Designing a minibinder against a bacterial transferase hexapeptide repeat protein

Target, a bacterial transferase hexapeptide repeat protein: MRRNKGSYIAIRTKLLLKSIDAIKIGKGSCISEFSTIIINDDRNNSFRGSELIIGENTYIGEYNNIRAGGGRIIIGDKCLISQHITITASNHSIRQGIYIADQPWSTVNNYVIIGNDVWIGANTIVLPGVNIGDGAVIGGGSVVTKDIPANAIAVGNPAKVIKYRPN

Starting binder: GYTPEQLRSKLNNMVRFGKRIGGLEDEAEGFPEEIKSEAELKAFEERLRRFAEEHPEDREQIESFLKKLRESFDKLQ

Predicted complex (target, then binder):
Amino acid sequence: MRRNKGSYIAIRTKLLLKSIDAIKIGKGSCISEFSTIIINDDRNNSFRGSELIIGENTYIGEYNNIRAGGGRIIIGDKCLISQHITITASNHSIRQGIYIADQPWSTVNNYVIIGNDVWIGANTIVLPGVNIGDGAVIGGGSVVTKDIPANAIAVGNPAKVIKYRPN
Amino acid sequence: GYTPEQLRSKLNNMVRFGKRIGGLEDEAEGFPEEIKSEAELKAFEERLRRFAEEHPEDREQIESFLKKLRESFDKLQ
């Protein structure tokens, strides 16, 4: 168990960080077992600000794949991030005439913003450039390709709003 | 369509992110948590663009972010 100011990362979660400063976890938050956290800069990537910021009292469950390399992932307070979730901050560039592996990572919308009080169901994928508003609920098995409004309940691939949380 | 409250929440999240990518979190007397006026938005945009001039490696991220921020602000009006 790895501790940081009243937060912790489970010992069987793998961390591949460009530096310890690339990850910040607020008080009361945790990352559970068997996740993979990768925050690295690519040799071809001019972006140097790769980071993962997690607010206070947020739970990140098991077997998650959180990749902030080439971008930034911000997760707010009191979130429930379930299991087997992939969050990716950046894309490869895909211009024709150059092998994709030889292109730098894209710096266009190279971030994911997740607000406060968000629940993301298991087996969800969150793509780069997405802003998930405060209080949103994402159903399990979803692929979030576009912004999700506050308090919305969204499901599917691609995720679509089906209703809003009750008052 | 988004309600005004939902658009405000989205914009506030974007302002929080903008402060992070523009190196503004550590500045005393920084920008507010909410941007409520055209004048405030323009000041925020100018500050981030100035940061991008000093940190060219962040320029593309900042410009793409500012475009999305402007679009979100305009929808709230």

Every structure and binding outcome here was predicted by computer modelling, and none was measured.

Round 1. Tyr2Trp was predicted to be favorable for binding. The starting binder had no reliable placement on the target, whereas the variant settled with its loop residue Trp2 against target Asp147, Ile148 and Pro149. The larger ring probably supplied an anchor. This design became the reference, the best so far and the basis for the next replacement.

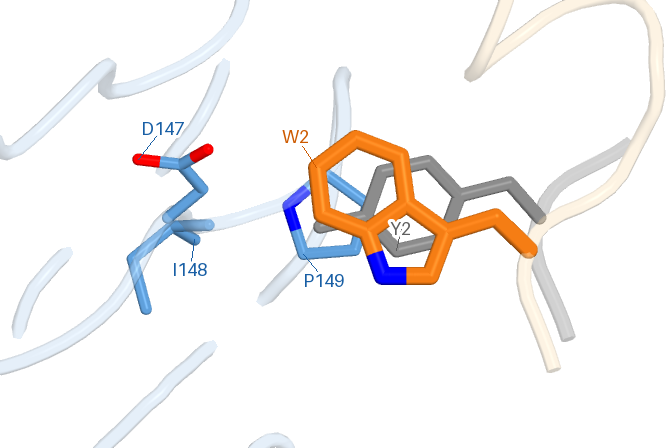
Tyr2Trp beside target Asp147, Ile148 and Pro149, with the old side chain gray, the new one orange and target residues blue. Each close-up shows one of several predicted models, with close polar atoms joined by dashes; some don't hold up in repeat predictions, and the text doesn't count them.

Round 2. Following Arg20Ala, the modelled complex was more stable. In the binder's first helix, arginine had paired with target Glu51 and touched Ile53, but also sat near the positive Lys24. Alanine only grazed this patch, perhaps relieving repulsion. Elsewhere, binder Asp58 gained a salt bridge to target Arg72, and binder Ser64 a hydrogen bond to target Asn109. The replacement was kept.

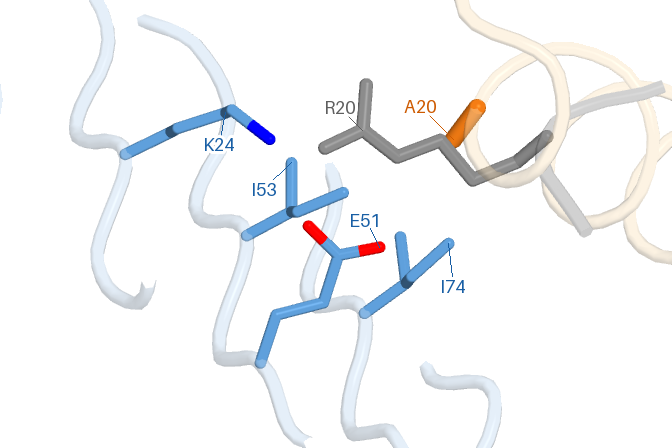
Arg20Ala with target Lys24, Glu51, Ile53 and Ile74.

Round 3. The Ile21Arg variant was predicted to bind far more weakly than the reference. Isoleucine in the first helix had rested against target Arg72, and the variant had no dependable bound arrangement. Bringing two positive charges together was a likely cause, and Ile21 stayed.

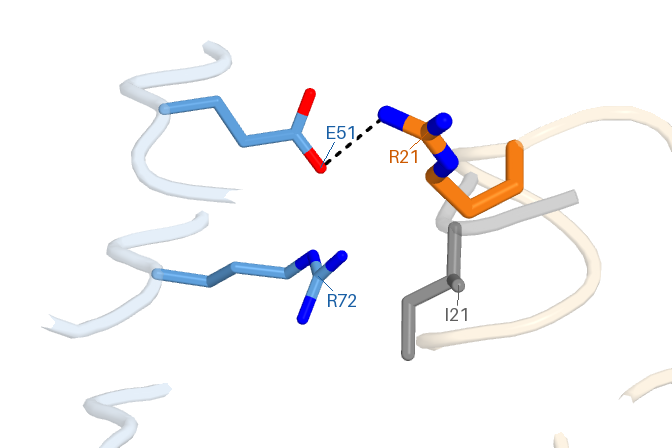
Ile21Arg with target Glu51 and Arg72.

Round 4. With Lys68Met in place, predicted binding fell sharply. Lysine in the binder's third helix had donated a hydrogen bond to the backbone of target Gly129, which a methionine side chain cannot do. The variant could not be placed with confidence and was dropped, though one lost bond may not explain so much.

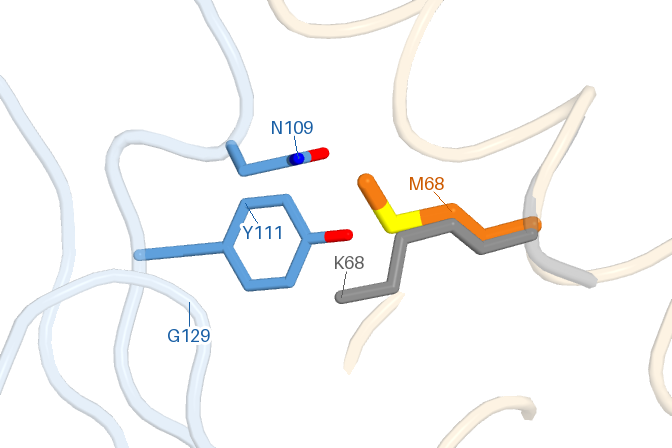
Lys68Met, laid onto the earlier design's pose, with target Asn109, Tyr111 and Gly129.

Round 5. Predicted affinity following Ala20Val was roughly maintained. Valine lay against target Ile53 and Ile74, which alanine had only brushed. This suggested that removing arginine had mattered more than filling the space, and Ala20 remained.

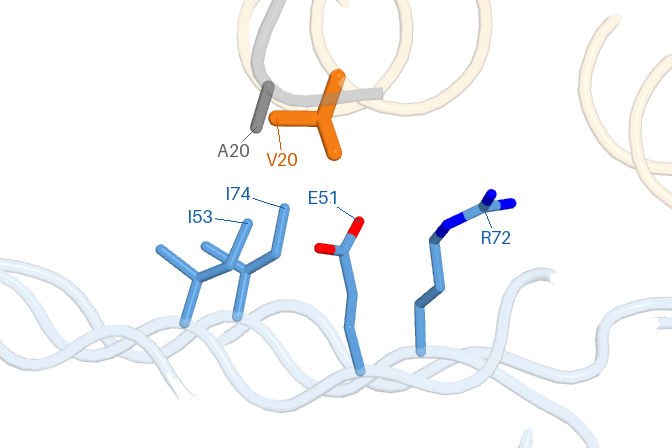
Ala20Val with target Glu51, Ile53, Arg72 and Ile74.

Round 6. Glu57Gln was about neutral for predicted binding. Glutamate in the third helix had skimmed the target loop of Ser46, Phe47 and Arg48. Glutamine leaned on Arg48 without evident benefit and was not adopted.

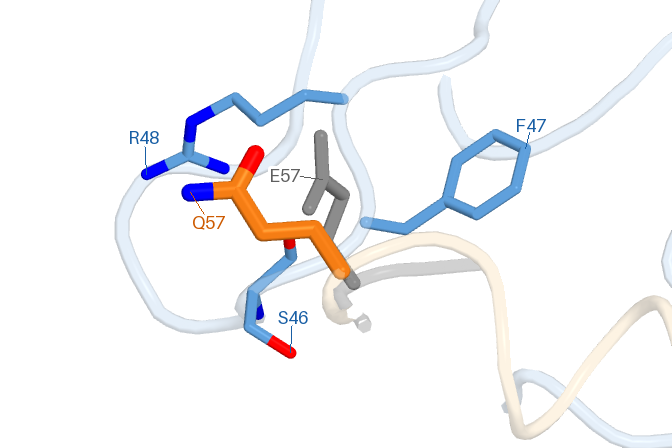
Glu57Gln with target Ser46, Phe47 and Arg48.

Round 7. Following Asp58Leu, the modelled complex was less stable. This third-helix position traded its salt bridge to target Arg72 for contact with target Phe47, while binder Lys68 came against target Asn109. The new packing apparently did not repay the lost charge pair, so Asp58 stayed.

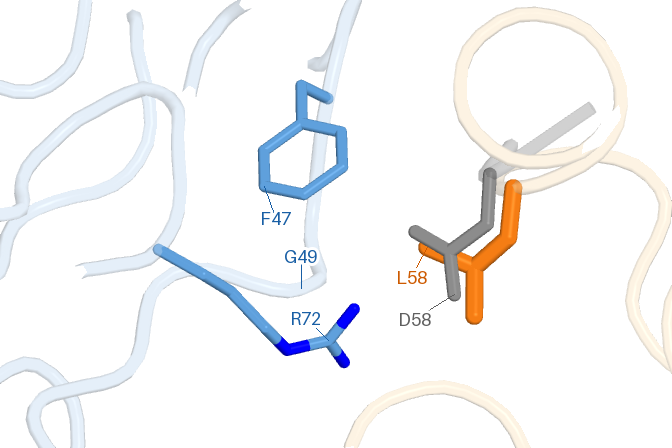
Asp58Leu with target Phe47, Gly49 and Arg72.

Round 8. The Ser64Ala variant and the reference were predicted to bind about equally. Serine in the third helix had hydrogen-bonded to both the backbone and side chain of target Asn109, which alanine scarcely reached. Those bonds seemed dispensable, although a new contact between binder Asp58 and target Phe47 may have compensated. Ser64 was retained.

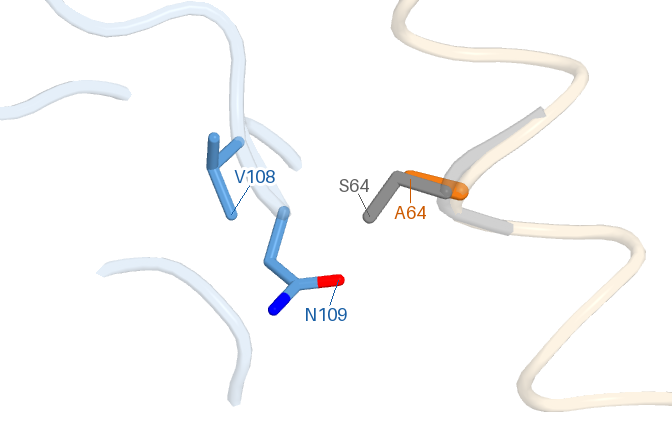
Ser64Ala with target Val108 and Asn109.

Round 9. With Met14Tyr in place, predicted binding rose. Methionine in the first helix had hardly met target Ile113 and Asn131, whereas tyrosine packed against both, its broad ring plausibly suiting these strands. Binder Lys10 and Asn13 gained hydrogen bonds to target Asn131 and Ile132, respectively, while binder Gln6, Phe65 and Lys68 lost their respective contacts with target Tyr164, Tyr111 and Gly129. The variant became the reference.

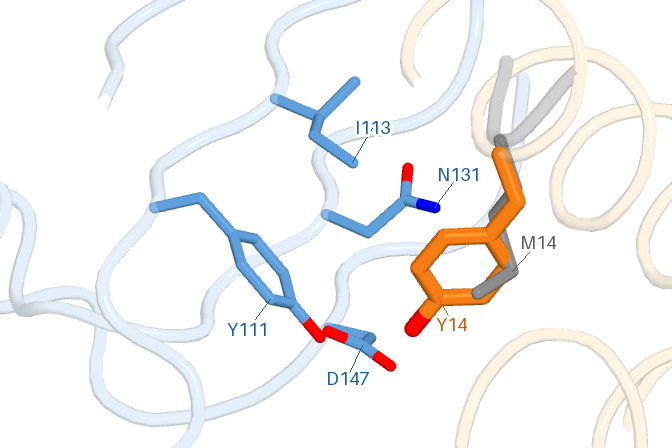
Met14Tyr with target Tyr111, Ile113, Asn131 and Asp147.

Round 10. Predicted affinity decreased following Asp58Arg. The salt bridge to target Arg72 gave way to neighboring positive charges, which presumably repelled each other. Hydrogen bonds from binder Gln61 to the backbone of target Asn110 and from binder Ser64 to target Asn109 also disappeared. Aspartate again stayed.

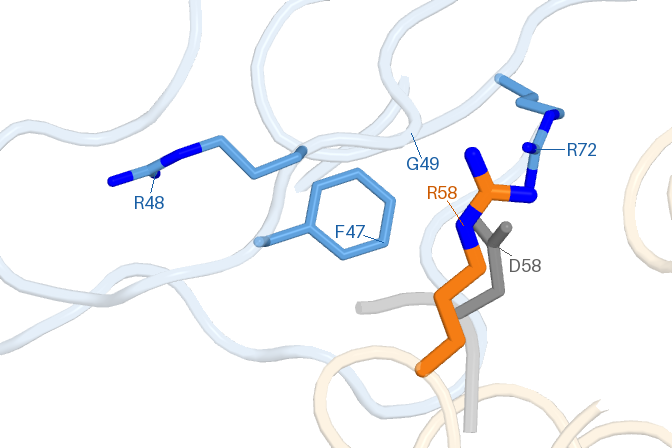
Asp58Arg with target Phe47, Arg48, Gly49 and Arg72.

Round 11. Gln61Glu was computed to be roughly neutral for binding. Glutamine in the third helix had touched target Phe47 and hydrogen-bonded to Arg72 and Asn110, but glutamate kept only the Phe47 contact. Binder Asp58 also lost its salt bridge and Ser64 a hydrogen bond, while binder Asn13 gained packing against target Asn131. The contacts did not explain why these losses cost so little. The reference was unchanged.

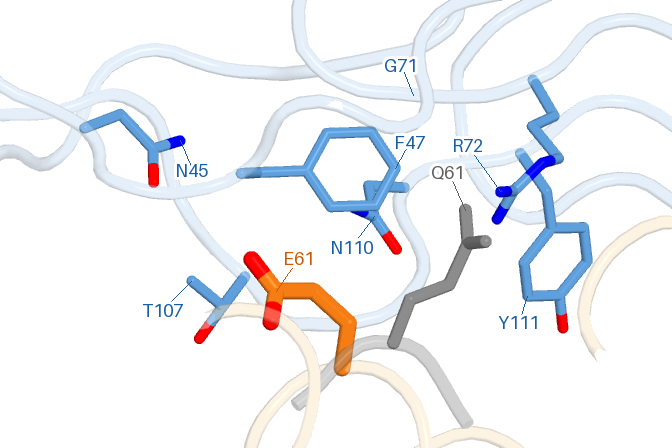
Gln61Glu with target residues including Phe47, Arg72 and Asn110.

Round 12. Following Lys68Ser, the modelled complex was about equally stable. Lysine by now only brushed target Asn109 and Tyr111. Serine hydrogen-bonded to both, and binder Phe65 regained contact with target Tyr111. The new bonds may merely have replaced bonds to water, and serine was not carried forward.

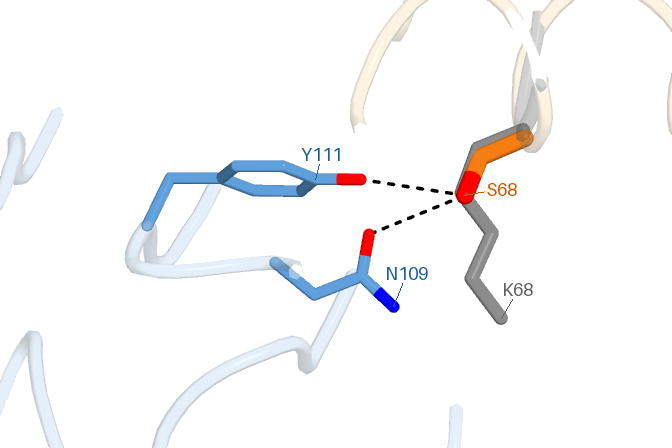
Lys68Ser with target Asn109 and Tyr111.

Round 13. Against the reference, the Asn13Phe variant was expected to bind much more weakly. Asparagine in the first helix had lain against target Ile113 and hydrogen-bonded to Asn131 and the backbone of Ile132. With phenylalanine, no convincing complex emerged, probably because the ring was too bulky and could not make those bonds. Asn13 stayed.

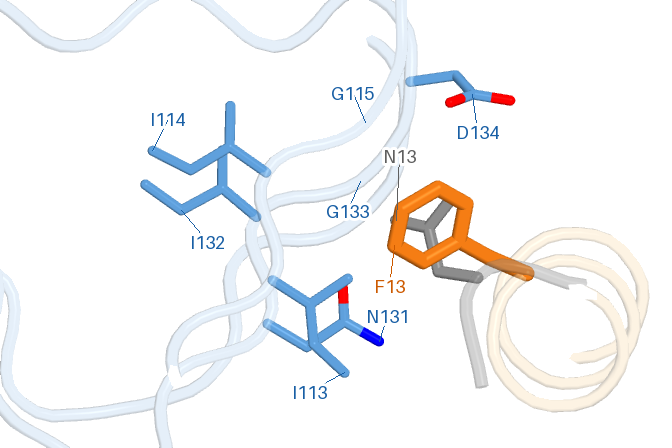
Asn13Phe with target residues including Ile113, Asn131 and Ile132.

Round 14. With Arg16Asn in place, predicted binding stayed about level. Arginine in the first helix had made only glancing contact with target Gly115, Asn116 and Asp134, so it probably had little to lose. Asparagine made no lasting contact, and binder Ser9 lost its hydrogen bond to target Asp134. Arg16 was retained.

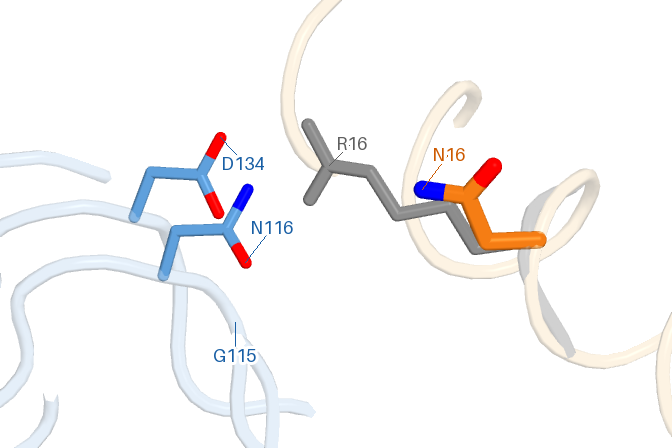
Arg16Asn with target Gly115, Asn116 and Asp134.

Round 15. Computed affinity decreased following Gln6Asp. Glutamine in the first helix had touched target Pro149 and Ala150 and hydrogen-bonded to the latter's backbone. Aspartate kept only Pro149, perhaps because its length or charge fitted poorly. The backbone of binder Gly1 gained a hydrogen bond to target Tyr164, but the variant was dropped.

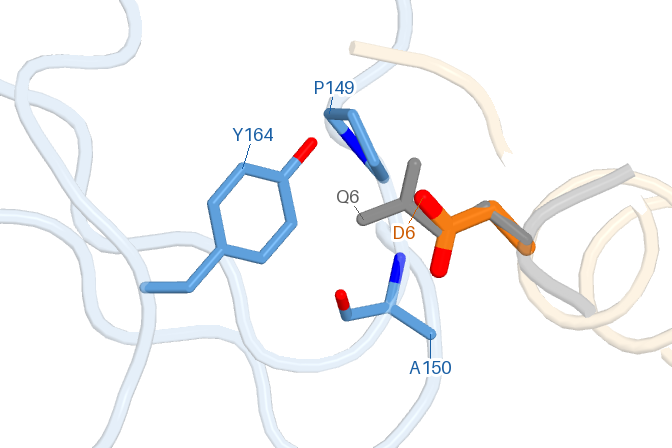
Gln6Asp with target Pro149, Ala150 and Tyr164.

Round 16. Ser9Tyr was predicted to be unfavorable for binding. This first-helix position exchanged a hydrogen bond to target Asp134 for packing against Ala150. Binder Gln6 switched its hydrogen bond from target Ala150 to Tyr164, suggesting that the ring had crowded it aside. Although binder Asp58 gained a bond to the backbone of target Gly49, Ser9 stayed.

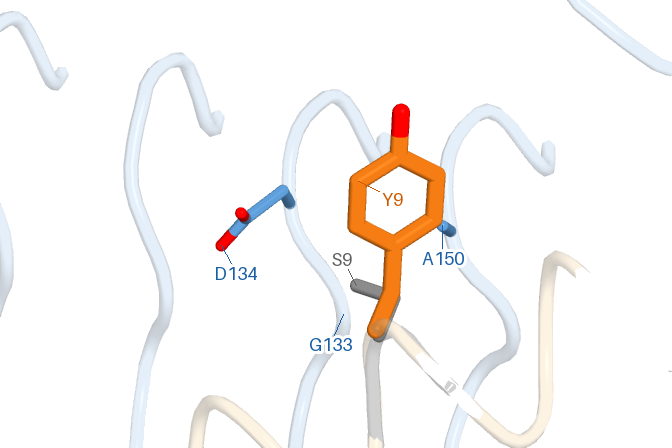
Ser9Tyr with target Gly133, Asp134 and Ala150.

Round 17. Following Phe17Leu, the modelled complex was more stable. In the first helix, leucine touched the same target residues as phenylalanine: Arg72, Ile74, Tyr111 and Ile113. Binder Asn13 gained packing against target Asn131, hinting that the smaller side chain seated the helix better. Contacts alone did not explain the gain, since binder Asp58 lost its salt bridge, Gln61 and Ser64 lost hydrogen bonds, and binder Glu25 approached the like-charged target Glu51. The replacement was kept.

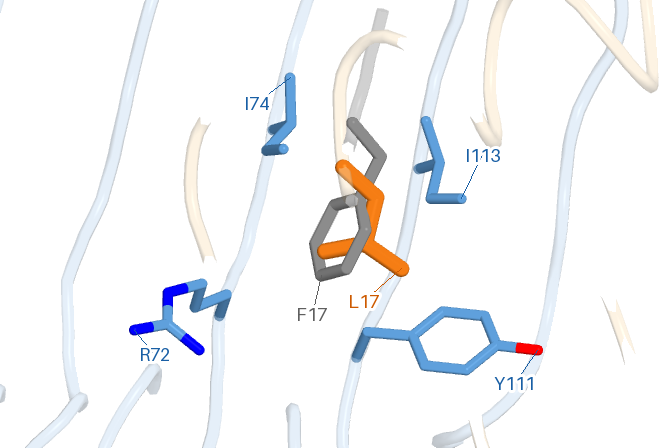
Phe17Leu with target Arg72, Ile74, Tyr111 and Ile113.

Round 18. The Gln6Arg variant was predicted to bind far more weakly than the reference. Arginine preserved glutamine's contacts with target Pro149 and Ala150, including the backbone hydrogen bond, and also reached target Tyr164, as did binder Gly1. These contacts offered no explanation for the large loss, and Gln6 remained.

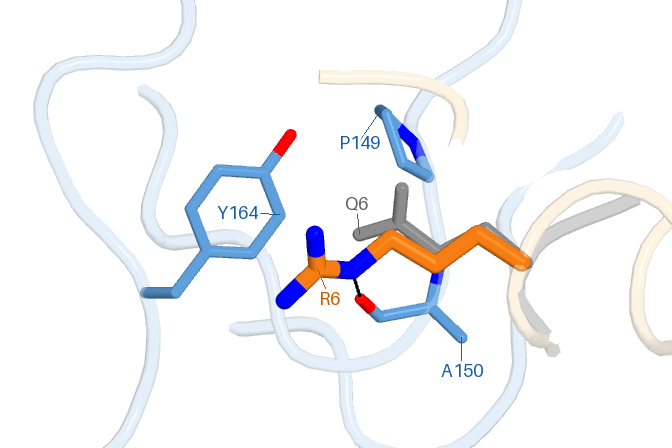
Gln6Arg with target Pro149, Ala150 and Tyr164.

The best design was that of round 17, combining Tyr2Trp, Met14Tyr, Phe17Leu and Arg20Ala. It had a confidently modelled interface and was predicted to bind far better than the start.

Final binder: GWTPEQLRSKLNNYVRLGKAIGGLEDEAEGFPEEIKSEAELKAFEERLRRFAEEHPEDREQIESFLKKLRESFDKLQ

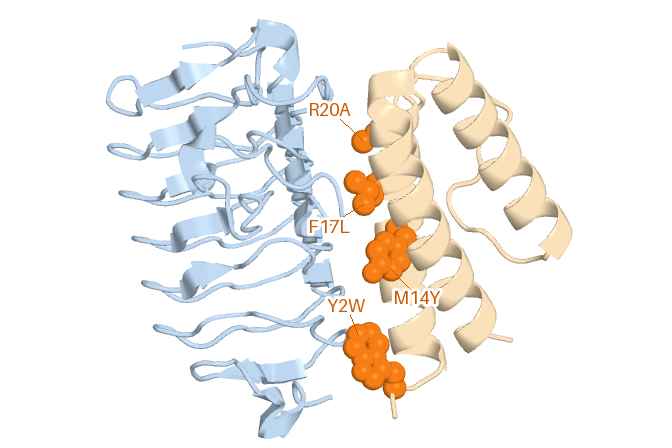
The final complex, with the target pale blue, the binder pale orange and side chains that differ from the start as orange spheres.

The predictions favored a binder anchored mainly by its opening loop and first helix. Packing was best served by tryptophan at position 2 against target residues 147 to 149, tyrosine at 14 against target Tyr111 and Ile113, leucine at 17 against those two and Arg72 and Ile74, and isoleucine at 21 against target Arg72. Position 20 suited a small, uncharged side chain. Neutral polar residues were preferred at binder Gln6, Ser9 and Asn13, which hydrogen-bonded to target Ala150, Asp134 and the Asn131–Ile132 pair, respectively. Salt bridges from binder Lys10 and Glu25 to target Asp147 and Lys24 were present but untested.

The third helix tolerated the replacements tried at 57, 61 and 64, and serine at 68. It preferred aspartate to leucine or arginine at 58, although that residue's salt bridge was absent from the final model. The predictions argued against positive charges near target Arg72 or Lys24, bulky rings at binder positions 9 and 13, aspartate or arginine at 6, and methionine at 68.